Designing a small binder for the SecDF P1 head subdomain

Our target is the SecDF P1 head subdomain domain-containing protein from a Rhodospirillaceae bacterium.

The target sequence is: MVPAPAAAQTYTSIIEPGSPEIAQTICARLRTLDLPNARVLPIAGGRLAVETNTADHPNINGATLAAVLTQPGVFGLHAASERPVEGLEERRPAHADAASVFVAPDAFVTNADLAGVQAVANQTDRAVVVVLSGQGSQRLQGSSATLVGRHLAVVVDDVVWDLQTVDAPIADGRLRFSASGADLGPVGLVAVLAGGPLPDGVHIVGSQLGSEDPGAVPTCTSN

The starting binder is: NDDDDDDGSIRITIFPIRDGDGRPRLVALVRLGRTVAIFVLNDDDEESRREMIEFAREAVEELRR

Every structure here is predicted, and every change in binding is a computational model's judgment of those structures, not a measurement.

We begin with Asp2Asn/Leu29Met/Ile38Ser. In the binder, Asp2 has no lasting contact, Leu29 rests against target Asp34, and Ile38, in the third strand, lies on target Thr32, Ala119 and Val190 while pairing backbones with Ala119. Predicted affinity decreases sharply, and no reliable pose emerges. Putting a small polar serine on that largely nonpolar patch is a plausible cause, though the swaps are not tested separately.

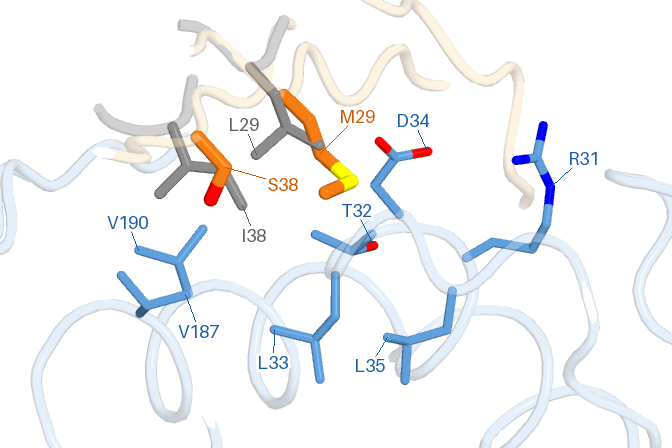
Ile38Ser/Leu29Met is laid onto the earlier pose near target Thr32, Asp34, Val187 and Val190, with old side chains gray, new ones orange and target residues blue. In every panel, a dashed line is a polar contact in that particular model; a bond that most other predictions lack is treated as absent in the text.

Next is Pro16Tyr/Ile17Tyr/Phe39Tyr. In the binder's first strand, Pro16 makes a backbone hydrogen bond to target Arg31 and Ile17 leans on that arginine, while Phe39, in the third, touches target Gln118. The variant is far inferior by the score. Tyr17 adds target Ala28 and Tyr39 spreads over target Gly116, Val117 and Val131, but Tyr16 loses the hydrogen bond, and binder Phe15 and Val27 leave target Thr32. The added bulk may unseat the binder from that helix.

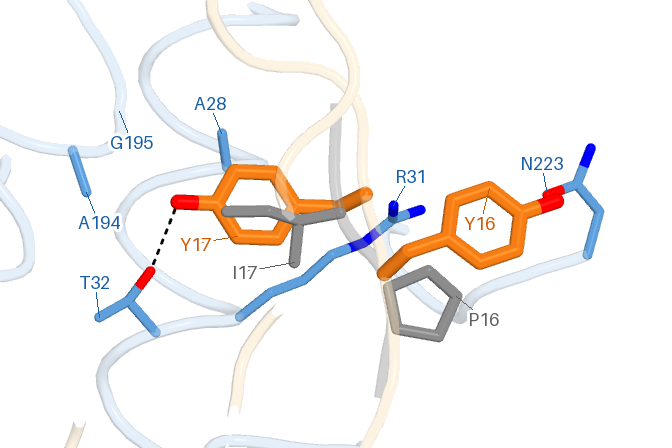
Ile17Tyr/Pro16Tyr is shown with target Ala28, Arg31, Thr32 and Asn223.

In Phe15Ile/Arg25Asn, the binder's phenylalanine starts out covering target Arg31, Thr32 and Asp34, and its arginine only grazes target Leu193 and Ala194. The pair is predicted to diminish binding. Ile15 misses Thr32 and Asn25 merely brushes Ala194, so lost reach at either position could be responsible.

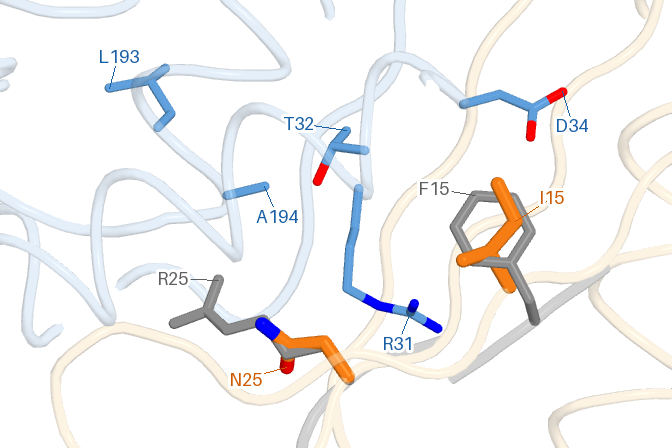
Phe15Ile/Arg25Asn appears beside target Arg31, Thr32, Asp34, Leu193 and Ala194.

Now consider Asp19Ser/Val36Ala. Binder Asp19 touches target Gly195 and hydrogen-bonds through its backbone to target Gln24, and binder Val36 pairs backbones with target Ala121. Predicted affinity increases, and we carry both swaps forward. The new residues keep the same contacts, while binder Ala37 gains target Val120 and Ile38 gains target Val187. The third strand may settle more closely, but we cannot say which swap is responsible.

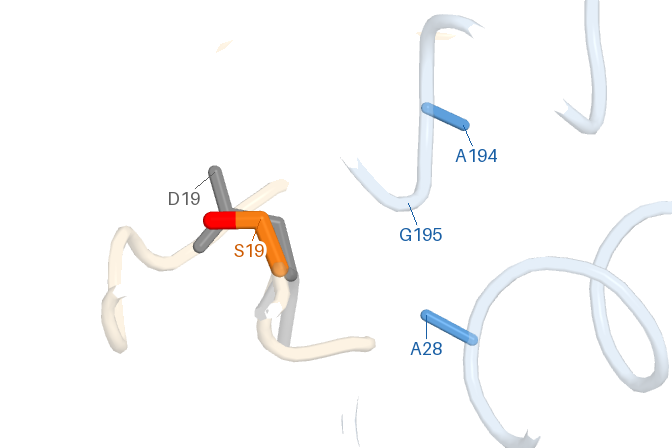
Asp19Ser is shown near target Ala28, Ala194 and Gly195.

Asn42Ile changes the binder loop just beyond that strand. The asparagine hydrogen-bonds to the backbone of target Leu114, and both touches and pairs backbones with target Ala115. This swap is predicted to destabilize the complex. Isoleucine keeps the Ala115 contacts but has no polar group to offer Leu114, which likely explains the loss.

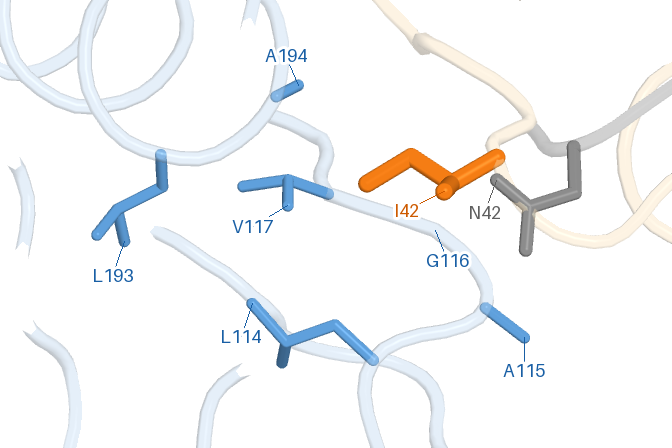
Asn42Ile sits alongside target Leu114, Ala115, Gly116 and Val117.

With Leu29Glu/Phe55Leu, we replace the binder's leucine on target Asp34 and a phenylalanine in its helix that lies against target Arg174. Predicted affinity decreases steeply, and the model cannot place the binder with confidence. Glutamate beside aspartate would bring like charges together, though losing the aromatic ring may also matter.

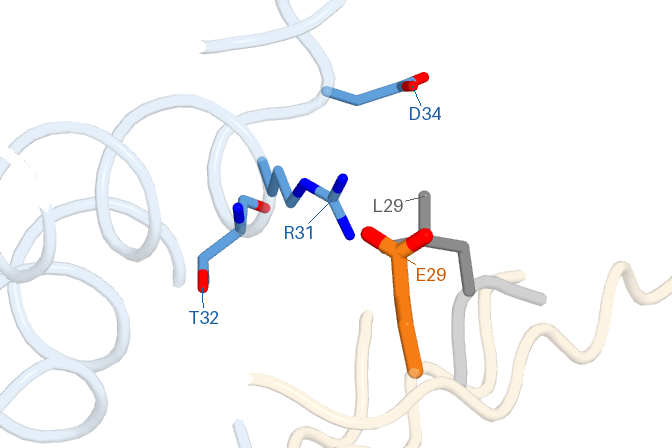
Leu29Glu is drawn with target Arg31, Thr32 and Asp34.

Arg31Asn concerns the binder's own Arg31, which reaches from the second strand to form a salt bridge with target Asp34. The result is greatly inferior by the score, with no dependable pose. Asparagine is shorter and uncharged, so this lone swap suggests that the charge pair helps anchor the binder.

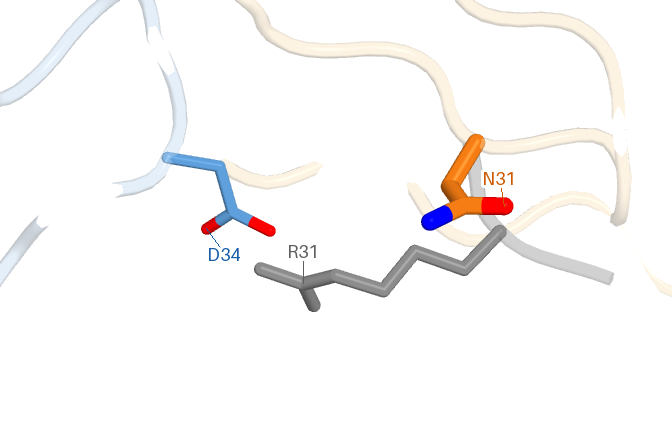
Binder Arg31Asn is shown opposite target Asp34.

We turn to Phe15Asp/Pro16Tyr/Gly20Ser. In the best design so far, Phe15 lies on target Arg31, Pro16 skims it, and Gly20 makes a backbone hydrogen bond with target Gly195. The combination is predicted to diminish binding severely, and it leaves the pose uncertain. Aspartate gives up the ring's broad surface, and serine may not suit a loop shaped around glycine, but no single swap can be blamed.

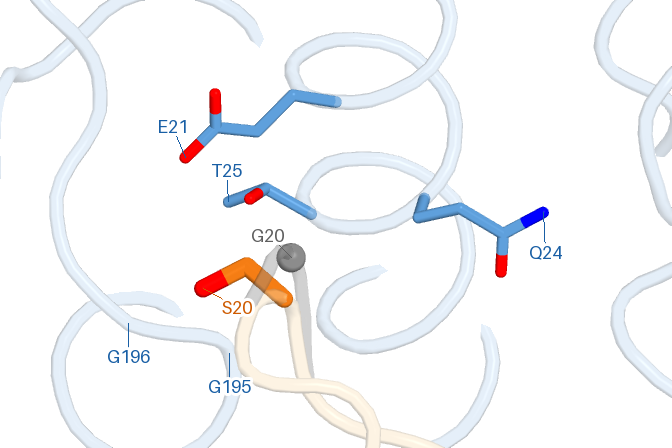
Gly20Ser is pictured among target Gln24, Thr25, Gly195 and Gly196.

Phe39Ile replaces the binder ring that rests on target Gln118. It is predicted to stabilize the complex, and joins the best design so far. Ile39 keeps that contact, and the binder's helix gains others: Phe55 meets target Val131, while Glu58 and Glu62 form salt bridges with target Arg174 and Arg176. A compact, strand-favoring side chain probably leaves room for the helix to approach.

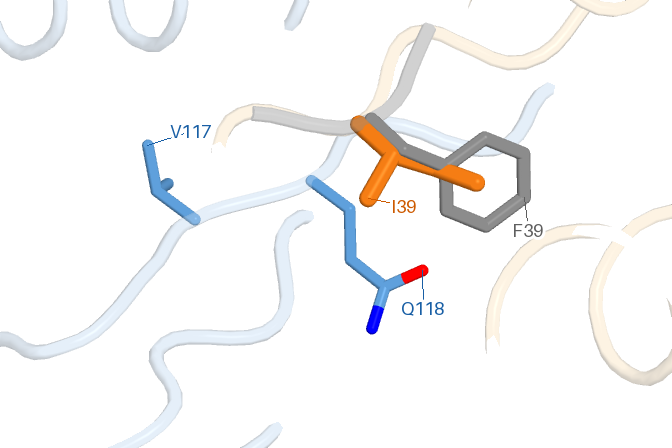
Phe39Ile is shown against target Val117 and Gln118.

Ile17Val removes one carbon from a binder side chain that now touches target Ala28, Arg31 and Ala194. Predicted affinity decreases a great deal. Valine reaches only Arg31, and the hydrogen bonds from binder Gly20 to target Gly195 and from binder Arg25 to target Leu193 disappear. Isoleucine seems to span the space between two target helices and steady its neighbors.

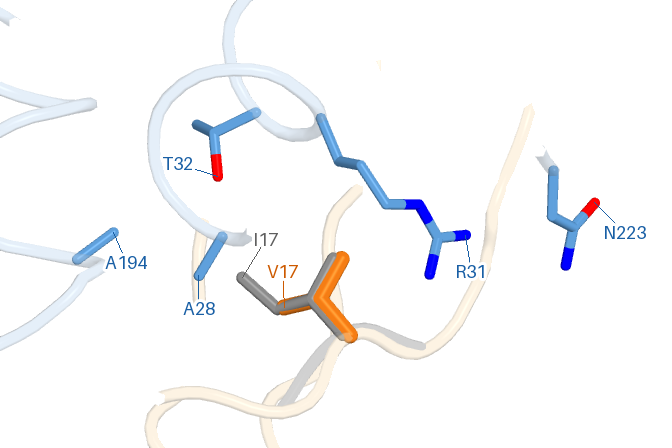
Ile17Val appears with target Ala28, Arg31, Thr32 and Ala194.

Then comes Ser19Asp/Arg25Lys/Asp43Phe. Binder Ser19 bonds through its backbone to target Gln24, Arg25 hydrogen-bonds to the backbone of target Leu193 and Ala194, and Asp43 sits in a loop with no regular partner. By the score this variant is far inferior, and its placement is unreliable. The earlier contacts offer no clear explanation, although a phenylalanine might disturb the loop next to binder Asn42.

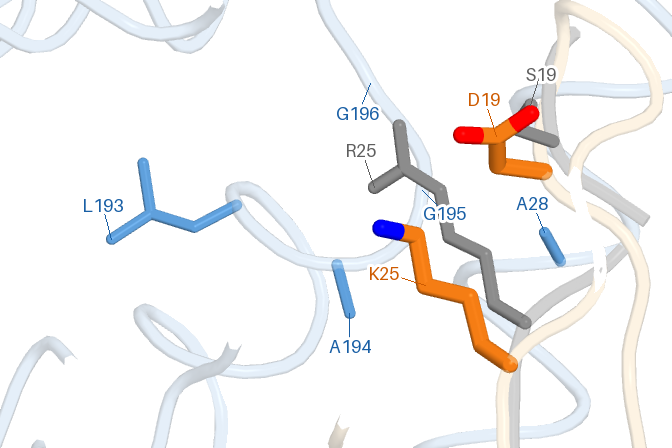
Ser19Asp/Arg25Lys is drawn near target Ala28, Leu193, Ala194 and Gly195.

In Leu29Phe/Ala37Ser/Ile38Met, the outgoing binder residues touch target Asp34, Val120, and the Val187 and Val190 pair, respectively. The swaps are predicted to destabilize the complex greatly. Phe29 adds target Leu33, Met38 adds target Thr32 and Ala191, and Ser37 trades its Val120 contact for a hydrogen bond to the backbone of target Ala119. Yet binder Ile17 leaves target Ala194, so the larger side chains may shift the fit. Touching more residues need not help.

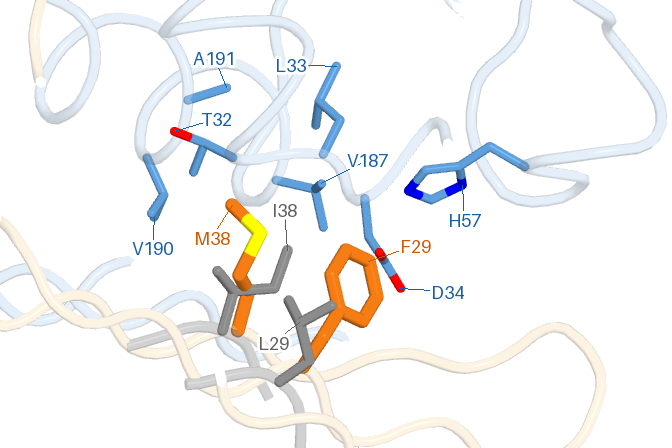
Ile38Met/Leu29Phe is shown with target Thr32, Leu33, Asp34, Val187, Val190 and Ala191.

Pro16Gln/Ile38Lys alters the binder proline that skims target Arg31 and the isoleucine on target Val187 and Val190. We see a large decrease in predicted affinity. Gln16 bonds through its backbone to Arg31, and Lys38 bonds to the backbone of target Thr32, but Lys38 loses Val190 and binder Ile17 again loses target Ala194. A charge on this nonpolar patch is probably costly, though position 16 may contribute.

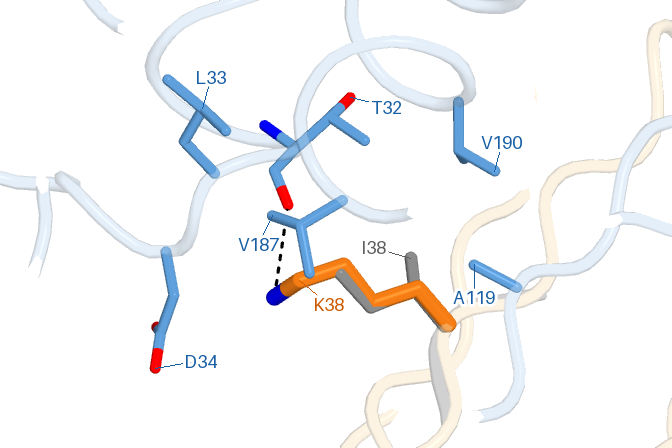
Ile38Lys is pictured among target Thr32, Ala119, Val187 and Val190.

Thr35Asp sits at the start of the binder's third strand, where threonine touches target Asn122. Predicted affinity is essentially unchanged, so threonine stays in the best design so far. Aspartate makes the same contact, suggesting that either small polar residue suits this spot.

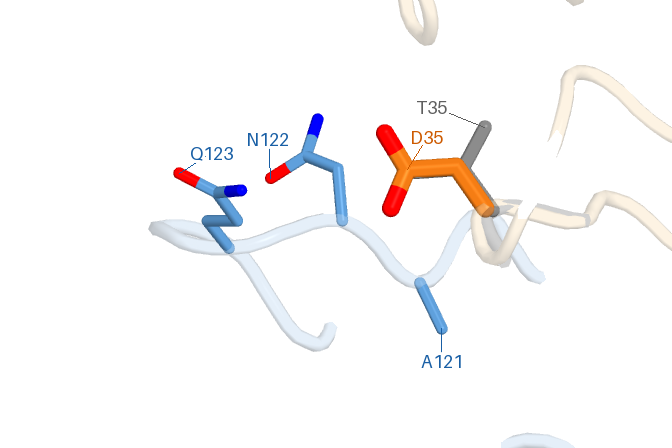
Thr35Asp is shown beside target Ala121, Asn122 and Gln123.

Arg25Lys/Thr35Asp/Ala36Ile combines that swap with changes to the binder arginine bonded to target Leu193 and Ala194 and the alanine paired with target Ala121. Together they are predicted to boost binding, and we keep all three. Each position retains its contacts, while binder Phe15, Val27 and Ile38 regain target Asp34, Thr32 and Ala119, respectively, and Ile17 gives up target Ala194. Since Thr35Asp alone is neutral, the gain probably involves Lys25, Ile36 or the combination. Lysine is evidently tolerable here, so it is unlikely to explain the Ser19Asp/Arg25Lys/Asp43Phe result by itself.

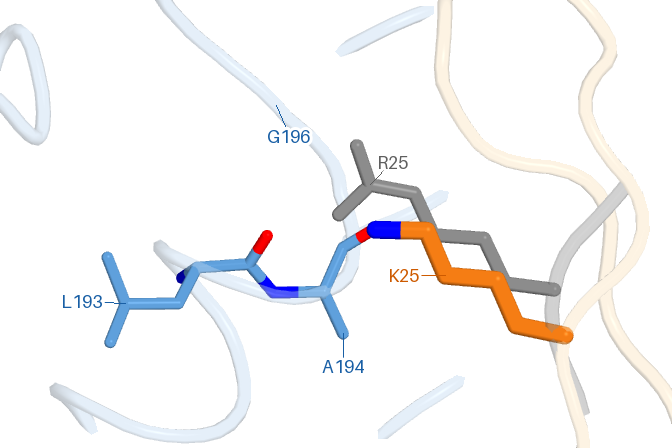
Arg25Lys is drawn with target Leu193, Ala194 and Gly196.

Take Val27Ala/Asn42Arg/Leu63Lys. Binder Val27 rests on target Thr32, Asn42 holds target Leu114 and Ala115, and Leu63, in the helix, lightly brushes target Val120 and Asn122. This set is predicted to diminish binding drastically, and no convincing pose is found. Replacing Asn42 is a likely contributor, given the isoleucine trial, though the other swaps also remove nonpolar surface.

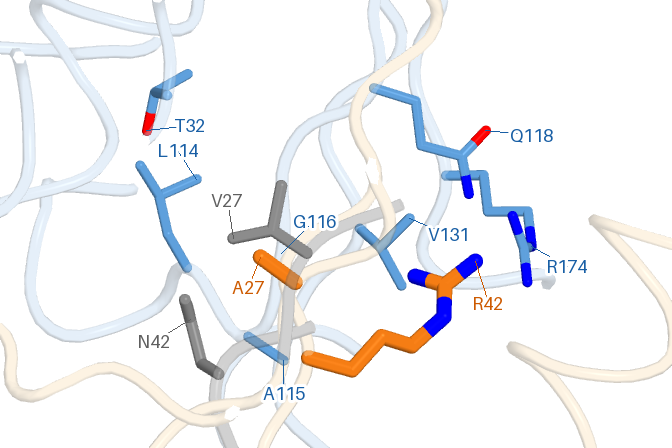
Asn42Arg/Val27Ala appears with target Thr32, Leu114, Ala115 and Gly116.

Leu29Ile reshapes the binder side chain lying on target Asp34. By the score it is about level with the best design so far, and leucine stays. Isoleucine keeps the contact, with small gains and losses elsewhere, so a branched nonpolar residue of this size appears sufficient.

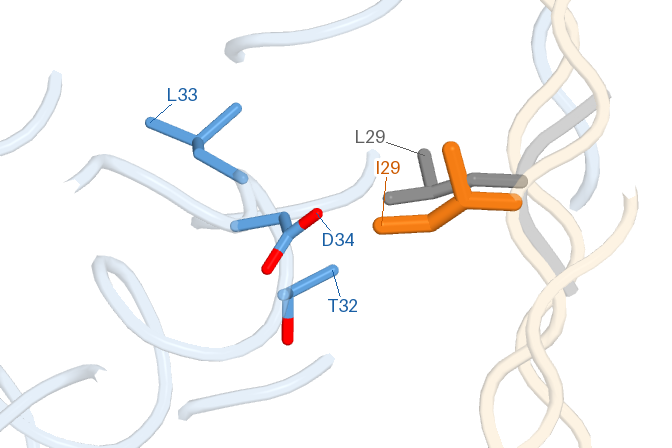
Leu29Ile is shown next to target Thr32, Leu33 and Asp34.

Ser19Asp restores the binder's original residue where serine now only grazes target Ala28, Ala194 and Gly195. Predicted affinity hardly moves, and serine is retained. Aspartate rests on Gly195, and binder Arg34 adds a backbone hydrogen bond to target Asn59. This indifference hints that Val36Ala mattered in the earlier paired gain and Asp43Phe in the triple swap's loss, though the surrounding sequence has changed since.

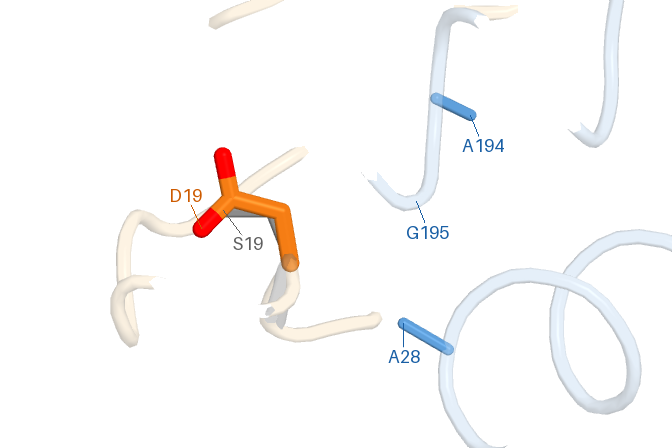
Ser19Asp is pictured near target Ala28, Ala194 and Gly195.

The overall best design carries Asp19Ser/Arg25Lys/Thr35Asp/Val36Ile/Phe39Ile. It is far superior to the start by the score, and its interface is predicted with confidence.

Its sequence is: NDDDDDDGSIRITIFPIRSGDGRPKLVALVRLGRDIAIIVLNDDDEESRREMIEFAREAVEELRR

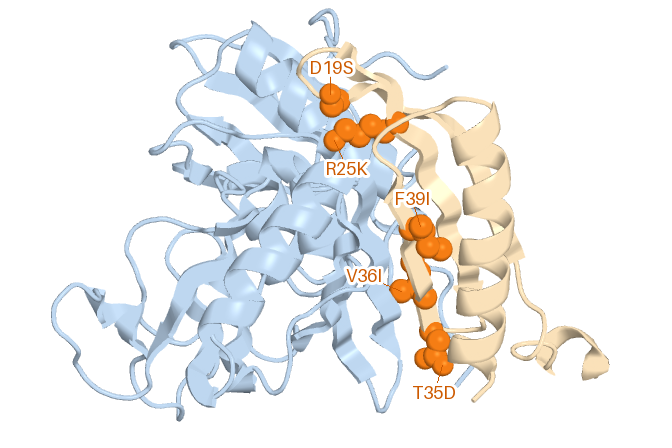
The whole final complex shows the target in pale blue and the binder in pale orange, with side chains that differ from the start as orange spheres.

So what does this target want? The predictions favor a binder strand that pairs backbones with the target's edge from Ala115 to Ala121, through binder positions 36, 38, 40 and 42. They favor isoleucine at 38 over target Val187 and Val190, with Val40 alongside, and asparagine at 42 to bond with target Leu114. At 39 they prefer isoleucine to phenylalanine, apparently letting the binder's helix bring Phe55 to target Val131 and the acidic Glu58 and Glu62 to target Arg174 and Arg176.

Around target Arg31, Thr32 and Asp34, the predictions favor binder Phe15, Ile17 and Val27, leucine or isoleucine at 29, and arginine at 31 for the salt bridge. Near target Leu193 to Gly195, they favor keeping binder Gly20 and a long basic residue at 25. Binder positions 19 and 35 accept either of the small polar residues tried at each.

The clearest things to avoid in the binder are shortening Ile17, removing the charge of Arg31 and making position 42 nonpolar, since each lowers predicted affinity on its own. Polar or charged residues at 38, an acid at 29 and extra aromatic bulk in the first two strands also look unfavorable, though that evidence comes only from combined swaps.